# Tuning an antibody against an allene oxide cyclase barrel-like protein

Target, an allene oxide cyclase barrel-like domain-containing protein from Actinomycetes: MYDNLHEILTSFGADIDFENPKLGQSGWYKADLVVPDEGRVGTVDGGYRLVLHRESDGMPMVHLSETLSFPQGDVHVQAWAEFPNLSNGDWLYCPAVGISGELTGRQGFRQWRPVELGKLAEAKVILFTSPTS

Starting antibody Fv: VH: DVQLQESGPSLVKPSQTLSLTCSVTGDSVRSLNISWIRKFPGNRLEYMGYVLFGINRRYNPSLKSRISITRDTSKNQYYLDLNSVTTEDTATYYCANQGGEYWGQGTLVTVSA VL: DIVLTQSPATLSVTPGNSVSLSCRASQSKYPLRHWYQQKSHESPRLLIKYSKDLESGIPSRFRGRGRGTRFRLSINSVETEDFGMYFCQQDGFNTDTFGGGTKLEIK

Predicted complex (target, then binder):
Amino acid sequence: MYDNLHEILTSFGADIDFENPKLGQSGWYKADLVVPDEGRVGTVDGGYRLVLHRESDGMPMVHLSETLSFPQGDVHVQAWAEFPNLSNGDWLYCPAVGISGELTGRQGFRQWRPVELGKLAEAKVILFTSPTS
Amino acid sequence: DVQLQESGPSLVKPSQTLSLTCSVTGDSVRSLNISWIRKFPGNRLEYMGYVLFGINRRYNPSLKSRISITRDTSKNQYYLDLNSVTTEDTATYYCANQGGEYWGQGTLVTVSA
Amino acid sequence: DIVLTQSPATLSVTPGNSVSLSCRASQSKYPLRHWYQQKSHESPRLLIKYSKDLESGIPSRFRGRGRGTRFRLSINSVETEDFGMYFCQQDGFNTDTFGGGTKLEIK
């Protein structure tokens, strides 16, 4: 569980036109997850695709998919988001589920917000203990 | 296997524009965040800036009025323009990726009348 | 603005001895601190990321340490190929910046 991560982009790519985004365009990214004074604790491998415009207001909507890797196990993240929220500095809140290791079956959330676009974000990854097993 | 190479003139006259190119080869289909850094004769390093996706530019505030960093996505090249140079701009200019794992060899630019 | 102050400016050492290089940041926010080595006529070489994470291919005699505003690079048993300039870097948050450097030279 980490509530004070710095997320540092290490590589990325996109075919999306950020000034005039079009349906079907996408991006991908890889990042390091760093705890201050402790170094790297995990990594992110993620992507997004512009899938539709929301009918109520025309908002371009993206689908996000990520795998976060930690020594304790991997975490899968999927969410819908408004395209401007990828870059406007607001917190994105995404449901998260542990998919391997000690984290298997745990549920929680992944939050992040860009602080310096294309370089640095703040992040949180919280998985709760599940008593269902 | 990523390689970075700076190119451009080694001598520029005061008041002119210094123009340099960084060519990226190897894993050329990867998108890298390319930054420009310069080293002055006294061994001082200065981060100059970078460009991301057309509009995400970040420049050292001391250079903001004179600097432009651009890219040509079809050639996998990045360009540095520094306007109105003086002898104080004499330095070795490097391009590097954001993580600092890959650096070009550097190119010495002398600003002299 | 974050200012990185490196000390000492020059450090003379006999090979086989150990040394510690200091870097102090003016602020502790976003402590993304890296260390580079630069030998004469070479490009900078990344040694340490994120204050303590040793880069692949860097000898284990190099060690990064730090918390808050204070960071150190240690070299245990200095070898002749270690002489040159060492720079700390703040990466991210407003402005990337480098420290003034420490020259490691043979005593």

Antibody residues carry H: (heavy) or L: (light) and are numbered sequentially along each chain. Target residues have no prefix.

The site spans strands bearing hydrophobic residues such as Ile8, Leu9 and Phe12 and charged ones such as Asp32, Glu116 and Lys119, along with loops holding Phe18, Asp37 and Leu117. All structures and binding effects here are model predictions, so experiments might show otherwise. Each candidate is compared with the parent sequence, the best design so far.

## Candidate 1

Problem: What happens with tyrosine in place of H:Asn33, isoleucine in place of H:Leu52, phenylalanine in place of L:Tyr50 and alanine in place of L:Asp91?

Solution: Predicted affinity is far lower, and no reliable pose emerges. In the parent, H:Asn33 hydrogen-bonds to the Gly118 backbone, H:Leu52 rests on Phe12, L:Tyr50 hydrogen-bonds to Asp32, and L:Asp91 pairs with Lys119. Disturbing several polar anchors together probably costs too much.

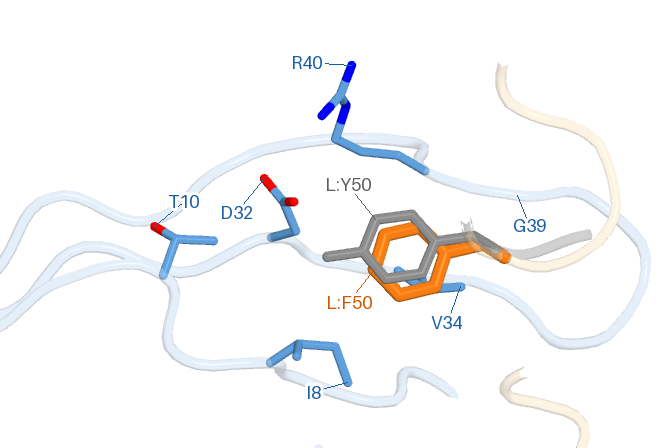
Phenylalanine in place of L:Tyr50, overlaid on the parent's pose near Ile8, Asp32 and Arg40, with the old side chain gray, the new one orange and target residues blue. Dashes in these pictures mark polar contacts in a single prediction; the text goes by what most predictions agree on, which may be fewer bonds.

## Candidate 2

Problem: What about tyrosine in place of H:Arg58 and serine in place of L:Tyr50?

Solution: The candidate underperforms badly in silico, and its placement is uncertain. Tyrosine cannot keep arginine's salt bridge to Glu116, and serine lacks the ring that covers Ile8, Asp32, Val34 and Arg40. Either change could be responsible.

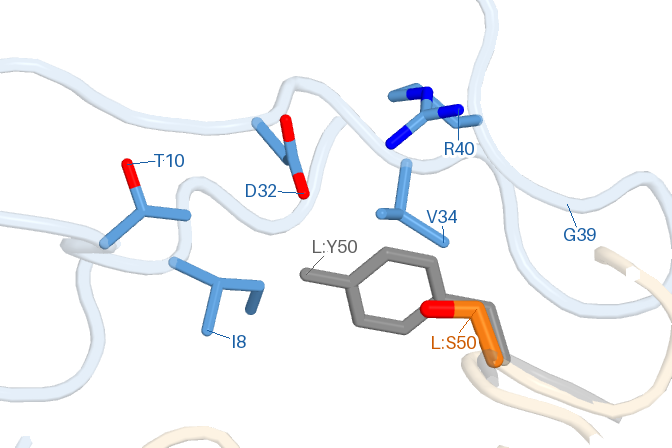
Serine in place of L:Tyr50, overlaid on the parent's pose near Ile8, Asp32 and Val34.

## Candidate 3

Problem: How does the antibody fare with glycine in place of H:Asn33, aspartate in place of H:Tyr50, isoleucine in place of H:Leu52 and phenylalanine in place of L:Tyr50?

Solution: It is predicted to bind far worse, without a dependable pose. The side chains that bond to Gly118 and Asp32 are replaced, and aspartate might repel Glu116, which H:Tyr50 only grazes.

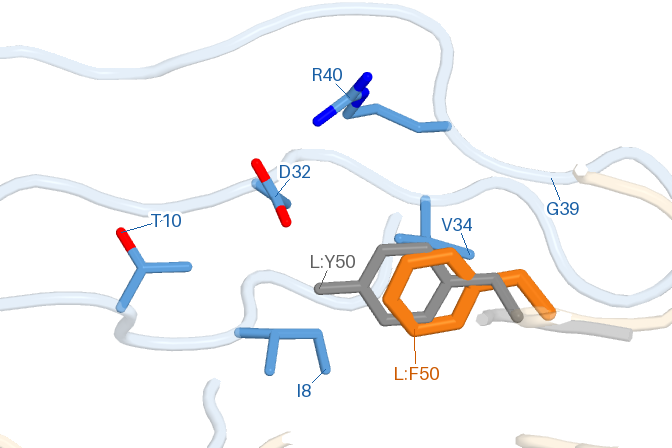
Phenylalanine in place of L:Tyr50, with Ile8, Asp32 and Val34.

## Candidate 4

Problem: What does phenylalanine in place of H:Leu52 do?

Solution: Predicted affinity is higher, and this becomes the parent sequence. Leucine touches Phe12 and Gly118; the ring also reaches Leu9 and Leu117, apparently filling a hydrophobic patch more completely. Nearby, H:Tyr50 settles against Glu116 and H:Ile55 against Phe18.

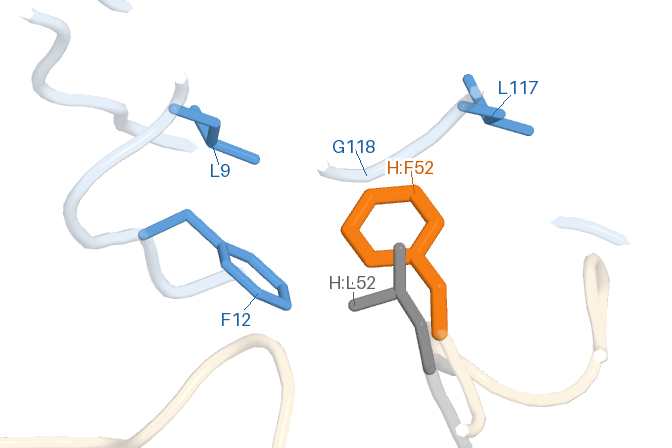
Phenylalanine in place of H:Leu52, with Leu9, Phe12, Leu117 and Gly118.

## Candidate 5

Problem: What follows from phenylalanine in place of L:Tyr30 and glutamine in place of L:Gly92?

Solution: The pair underperforms in silico. The ring at L:30 trades Val115 and Leu120 for His6, while glutamine, like glycine, makes only glancing contact. L:Leu32 leaves Ile8 and the salt bridge from L:Asp91 to Lys119 breaks, suggesting that the light-chain loops shift.

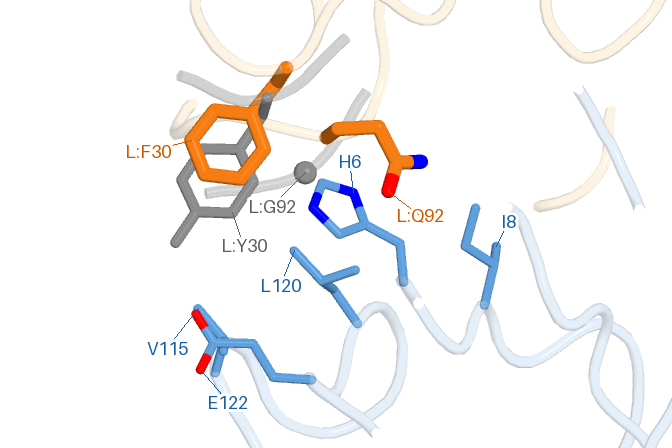
Phenylalanine in place of L:Tyr30 and glutamine in place of L:Gly92, with His6, Val115 and Leu120.

## Candidate 6

Problem: What results from proline in place of H:Tyr50, methionine in place of H:Phe53, phenylalanine in place of L:Tyr50 and glycine in place of L:Asp53?

Solution: Predicted affinity falls sharply, and the complex cannot be placed reliably. The original residues hydrogen-bond to Glu116 and the Leu117 backbone (H:Tyr50), Asp32 (L:Tyr50) and the Arg40 backbone (L:Asp53), while H:Phe53 lies against Phe12 and Phe18. No single mutation can be blamed.

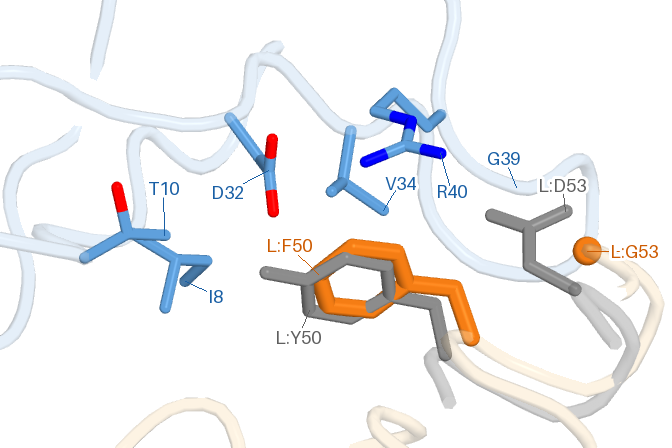
Phenylalanine in place of L:Tyr50 and glycine in place of L:Asp53, with Asp32, Val34 and Arg40.

## Candidate 7

Problem: What is the effect of arginine in place of L:Lys52?

Solution: Predicted affinity is about the same, so the parent stays. Arginine keeps the positive charge beside Glu38 and adds contact with Gly39, but gives up lysine's hydrogen bond to the Glu38 backbone. H:Gln98 also loses its bond to the Leu9 backbone.

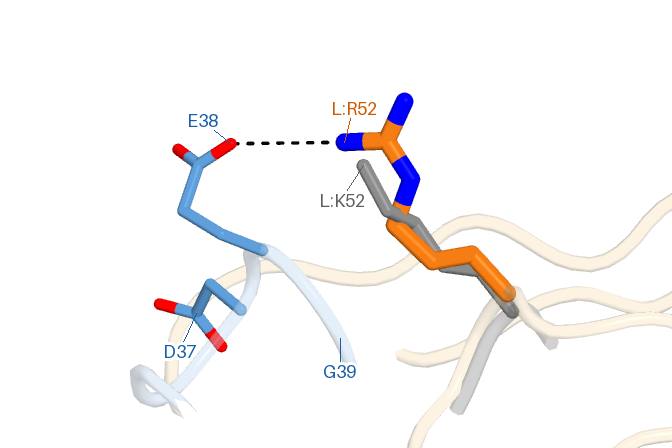
Arginine in place of L:Lys52, with Asp37, Glu38 and Gly39.

## Candidate 8

Problem: What about valine in place of H:Phe52 and phenylalanine in place of H:Ile55?

Solution: This candidate is predicted to bind worse. Valine reaches only Phe12, and H:Tyr50 loses its bond to the Leu117 backbone. The ring at H:55 meets Phe18 and Leu117 just as isoleucine does, so shrinking H:52 is the likelier cause.

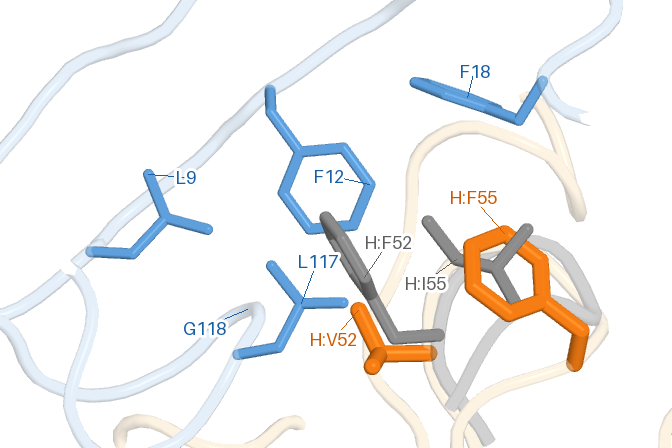
Valine in place of H:Phe52 and phenylalanine in place of H:Ile55, with Phe12, Phe18 and Leu117.

## Candidate 9

Problem: What does asparagine in place of H:Gly99 do?

Solution: It matches the parent in silico and is set aside. Glycine has no lasting contact, whereas asparagine hydrogen-bonds to the Leu9 backbone. That gain may be offset as L:Pro31 leaves Pro36 and L:Lys49 nears the similarly charged Arg40.

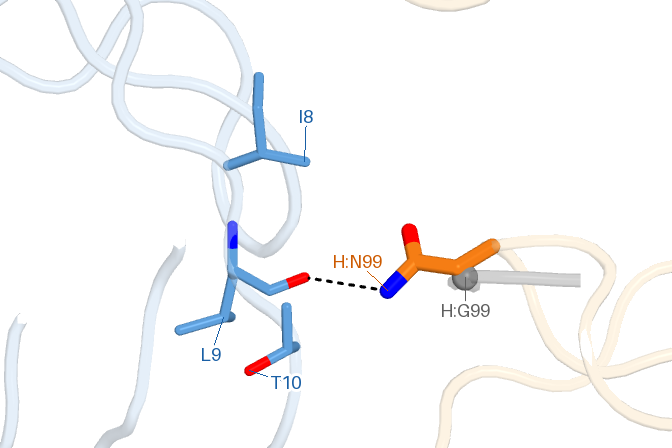
Asparagine in place of H:Gly99, with Ile8, Leu9 and Thr10.

## Candidate 10

Problem: What happens with glutamine in place of H:Arg58, asparagine in place of H:Gly99, arginine in place of L:Lys52 and valine in place of L:Phe93?

Solution: The combination outperforms the parent in silico, and all four mutations carry forward. Glutamine touches Glu116 without the old salt bridge, asparagine brushes Ile8 to Thr10, arginine forms a salt bridge with Glu38, and valine retains Val115. L:Tyr30 gains a hydrogen bond to Glu122. The asparagine and arginine are each neutral alone, so the benefit may lie in the other mutations or in the combination.

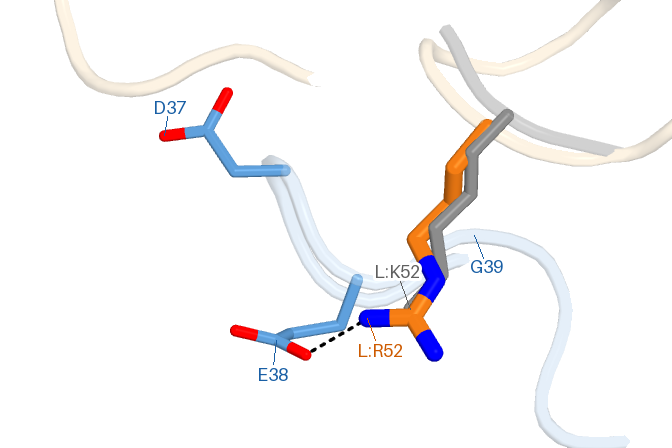
Arginine in place of L:Lys52, with Asp37, Glu38 and Gly39.

## Candidate 11

Problem: What does lysine in place of L:Arg52 do?

Solution: Predicted affinity hardly changes, and the parent keeps arginine. Lysine still lies against Glu38 but forms no salt bridge, suggesting that this bridge contributes little.

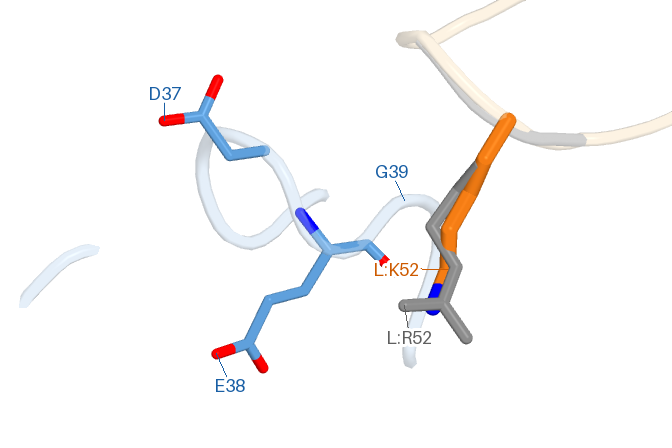
Lysine in place of L:Arg52, with Asp37, Glu38 and Gly39.

## Candidate 12

Problem: How does phenylalanine in place of L:Tyr50 fare alone?

Solution: It is predicted to bind worse. The ring still covers Ile8, Asp32 and Val34, but the hydrogen bond to Asp32 disappears, along with contacts to Gly39 and Arg40. Only a hydroxyl is removed, which points to that group's value beside the carboxylate.

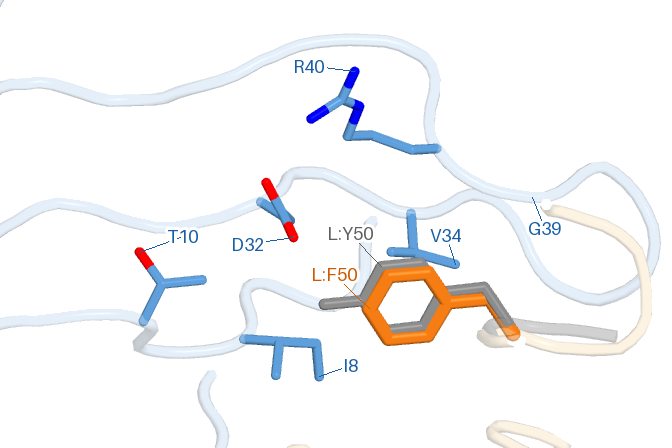
Phenylalanine in place of L:Tyr50, with Asp32, Gly39 and Arg40.

## Candidate 13

Problem: What follows from leucine in place of H:Tyr50 and lysine in place of L:Pro31?

Solution: Predicted affinity is lower. Leucine keeps none of tyrosine's contacts with Glu116, Leu117 or Lys119, though H:Gln58 picks up the Leu117 backbone bond. Lysine reaches further than proline and pairs with Asp37, but the L:Gly68 backbone lets go of that residue. The new salt bridge apparently cannot cover the losses.

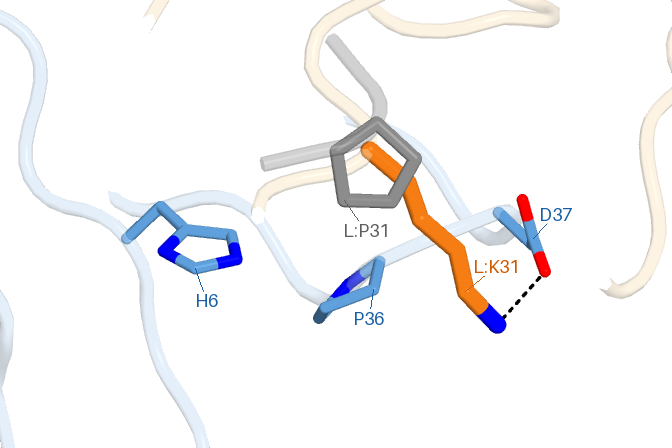
Lysine in place of L:Pro31, with His6, Pro36 and Asp37.

## Candidate 14

Problem: What about asparagine in place of both L:Arg52 and L:Gly92?

Solution: The candidate underperforms in silico. The shorter, neutral residue at L:52 only skims Glu38, and L:92 loses its backbone hydrogen bond to Lys119. Glycine may allow a loop shape that larger residues disfavor, though neither mutation is tested alone.

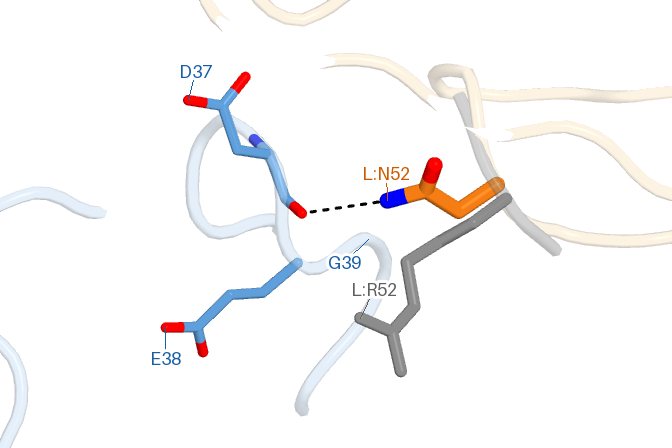
Asparagine in place of L:Arg52, with Asp37, Glu38 and Gly39.

## Candidate 15

Problem: What results from phenylalanine in place of L:Leu32 and isoleucine in place of L:Asp53?

Solution: The pair is predicted to bind far worse. Phenylalanine adds Val34 to leucine's contacts with His6 and Ile8. Isoleucine touches Arg40 but drops aspartate's bond to its backbone, and L:Tyr50 slips off Arg40. With new backbone bonds appearing elsewhere, the contacts only partly explain so large a fall.

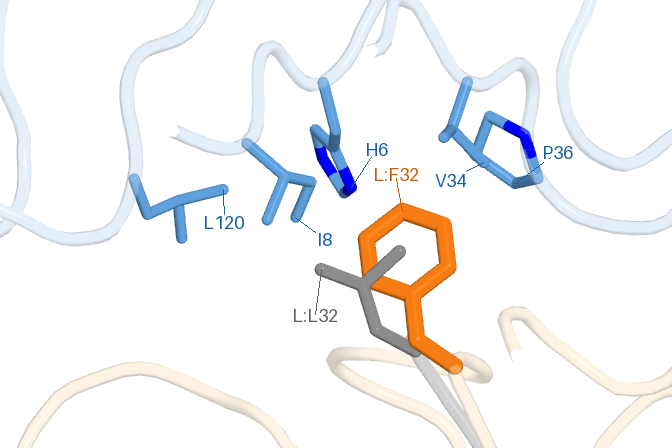
Phenylalanine in place of L:Leu32, with His6, Ile8 and Val34.

## Candidate 16

Problem: What happens with serine in place of H:Val29 and tyrosine in place of H:Ile55?

Solution: Predicted affinity is higher, and both mutations are kept. Neither residue at H:29 steadily touches the target, while tyrosine takes over isoleucine's contact with Phe18. H:Asn99 gains a bond to the Leu9 backbone as H:Asn56 loses one to the Leu117 backbone. Aromatic pairing may help, but the contacts offer no clear explanation.

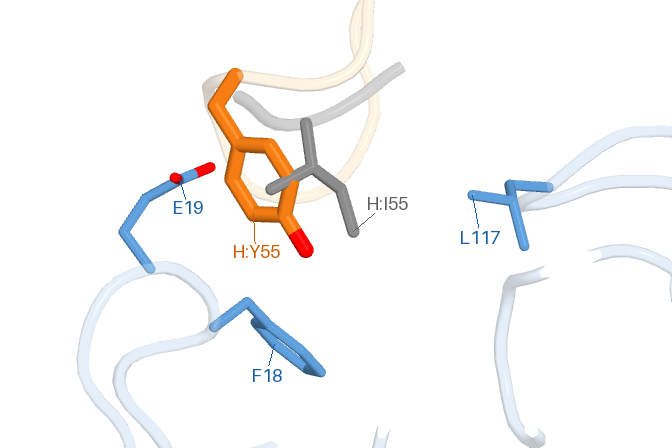
Tyrosine in place of H:Ile55, with Phe18, Glu19 and Leu117.

## The resulting design

Candidate 16 is the best overall, with a confidently modelled interface and far higher predicted affinity than the start. It carries the mutations of candidates 4, 10 and 16.

Final sequence: VH: DVQLQESGPSLVKPSQTLSLTCSVTGDSSRSLNISWIRKFPGNRLEYMGYVFFGYNRQYNPSLKSRISITRDTSKNQYYLDLNSVTTEDTATYYCANQNGEYWGQGTLVTVSA VL: DIVLTQSPATLSVTPGNSVSLSCRASQSKYPLRHWYQQKSHESPRLLIKYSRDLESGIPSRFRGRGRGTRFRLSINSVETEDFGMYFCQQDGVNTDTFGGGTKLEIK

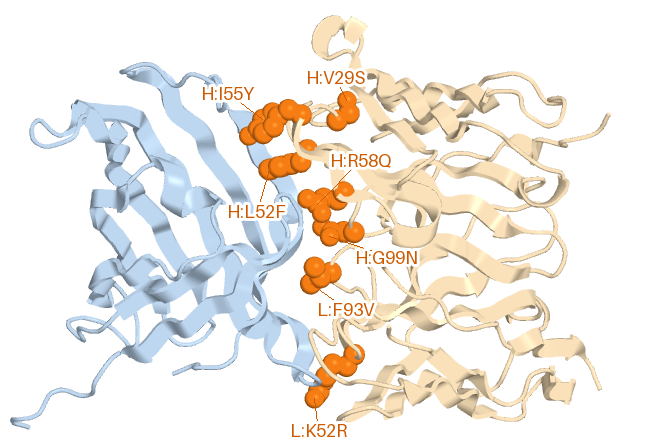
The final complex, with the target pale blue, the antibody pale orange and side chains that differ from the start as orange spheres.

## What this target wants

The predictions favor aromatic side chains over the patch formed by Leu9, Phe12, Phe18 and Leu117. Phenylalanine at H:52 has the clearest support, with H:Phe53 and H:Tyr55 alongside it.

They also favor rings that can hydrogen-bond to acids: L:Tyr50 with Asp32 and, on evidence from combined mutations, H:Tyr50 with Glu116 and L:Tyr30 with Glu122. The favored design keeps L:Asp91 and L:Asp96 against Lys119, and H:Asn33 and L:Asp53 bonded to the target backbone. Lysine and arginine serve about equally at L:52.

The predictions argue against shrinking H:52, removing the L:Tyr50 hydroxyl or replacing several polar anchors at once, and more tentatively against enlarging L:Gly92. An added salt bridge or hydrogen bond does not by itself ensure higher predicted affinity.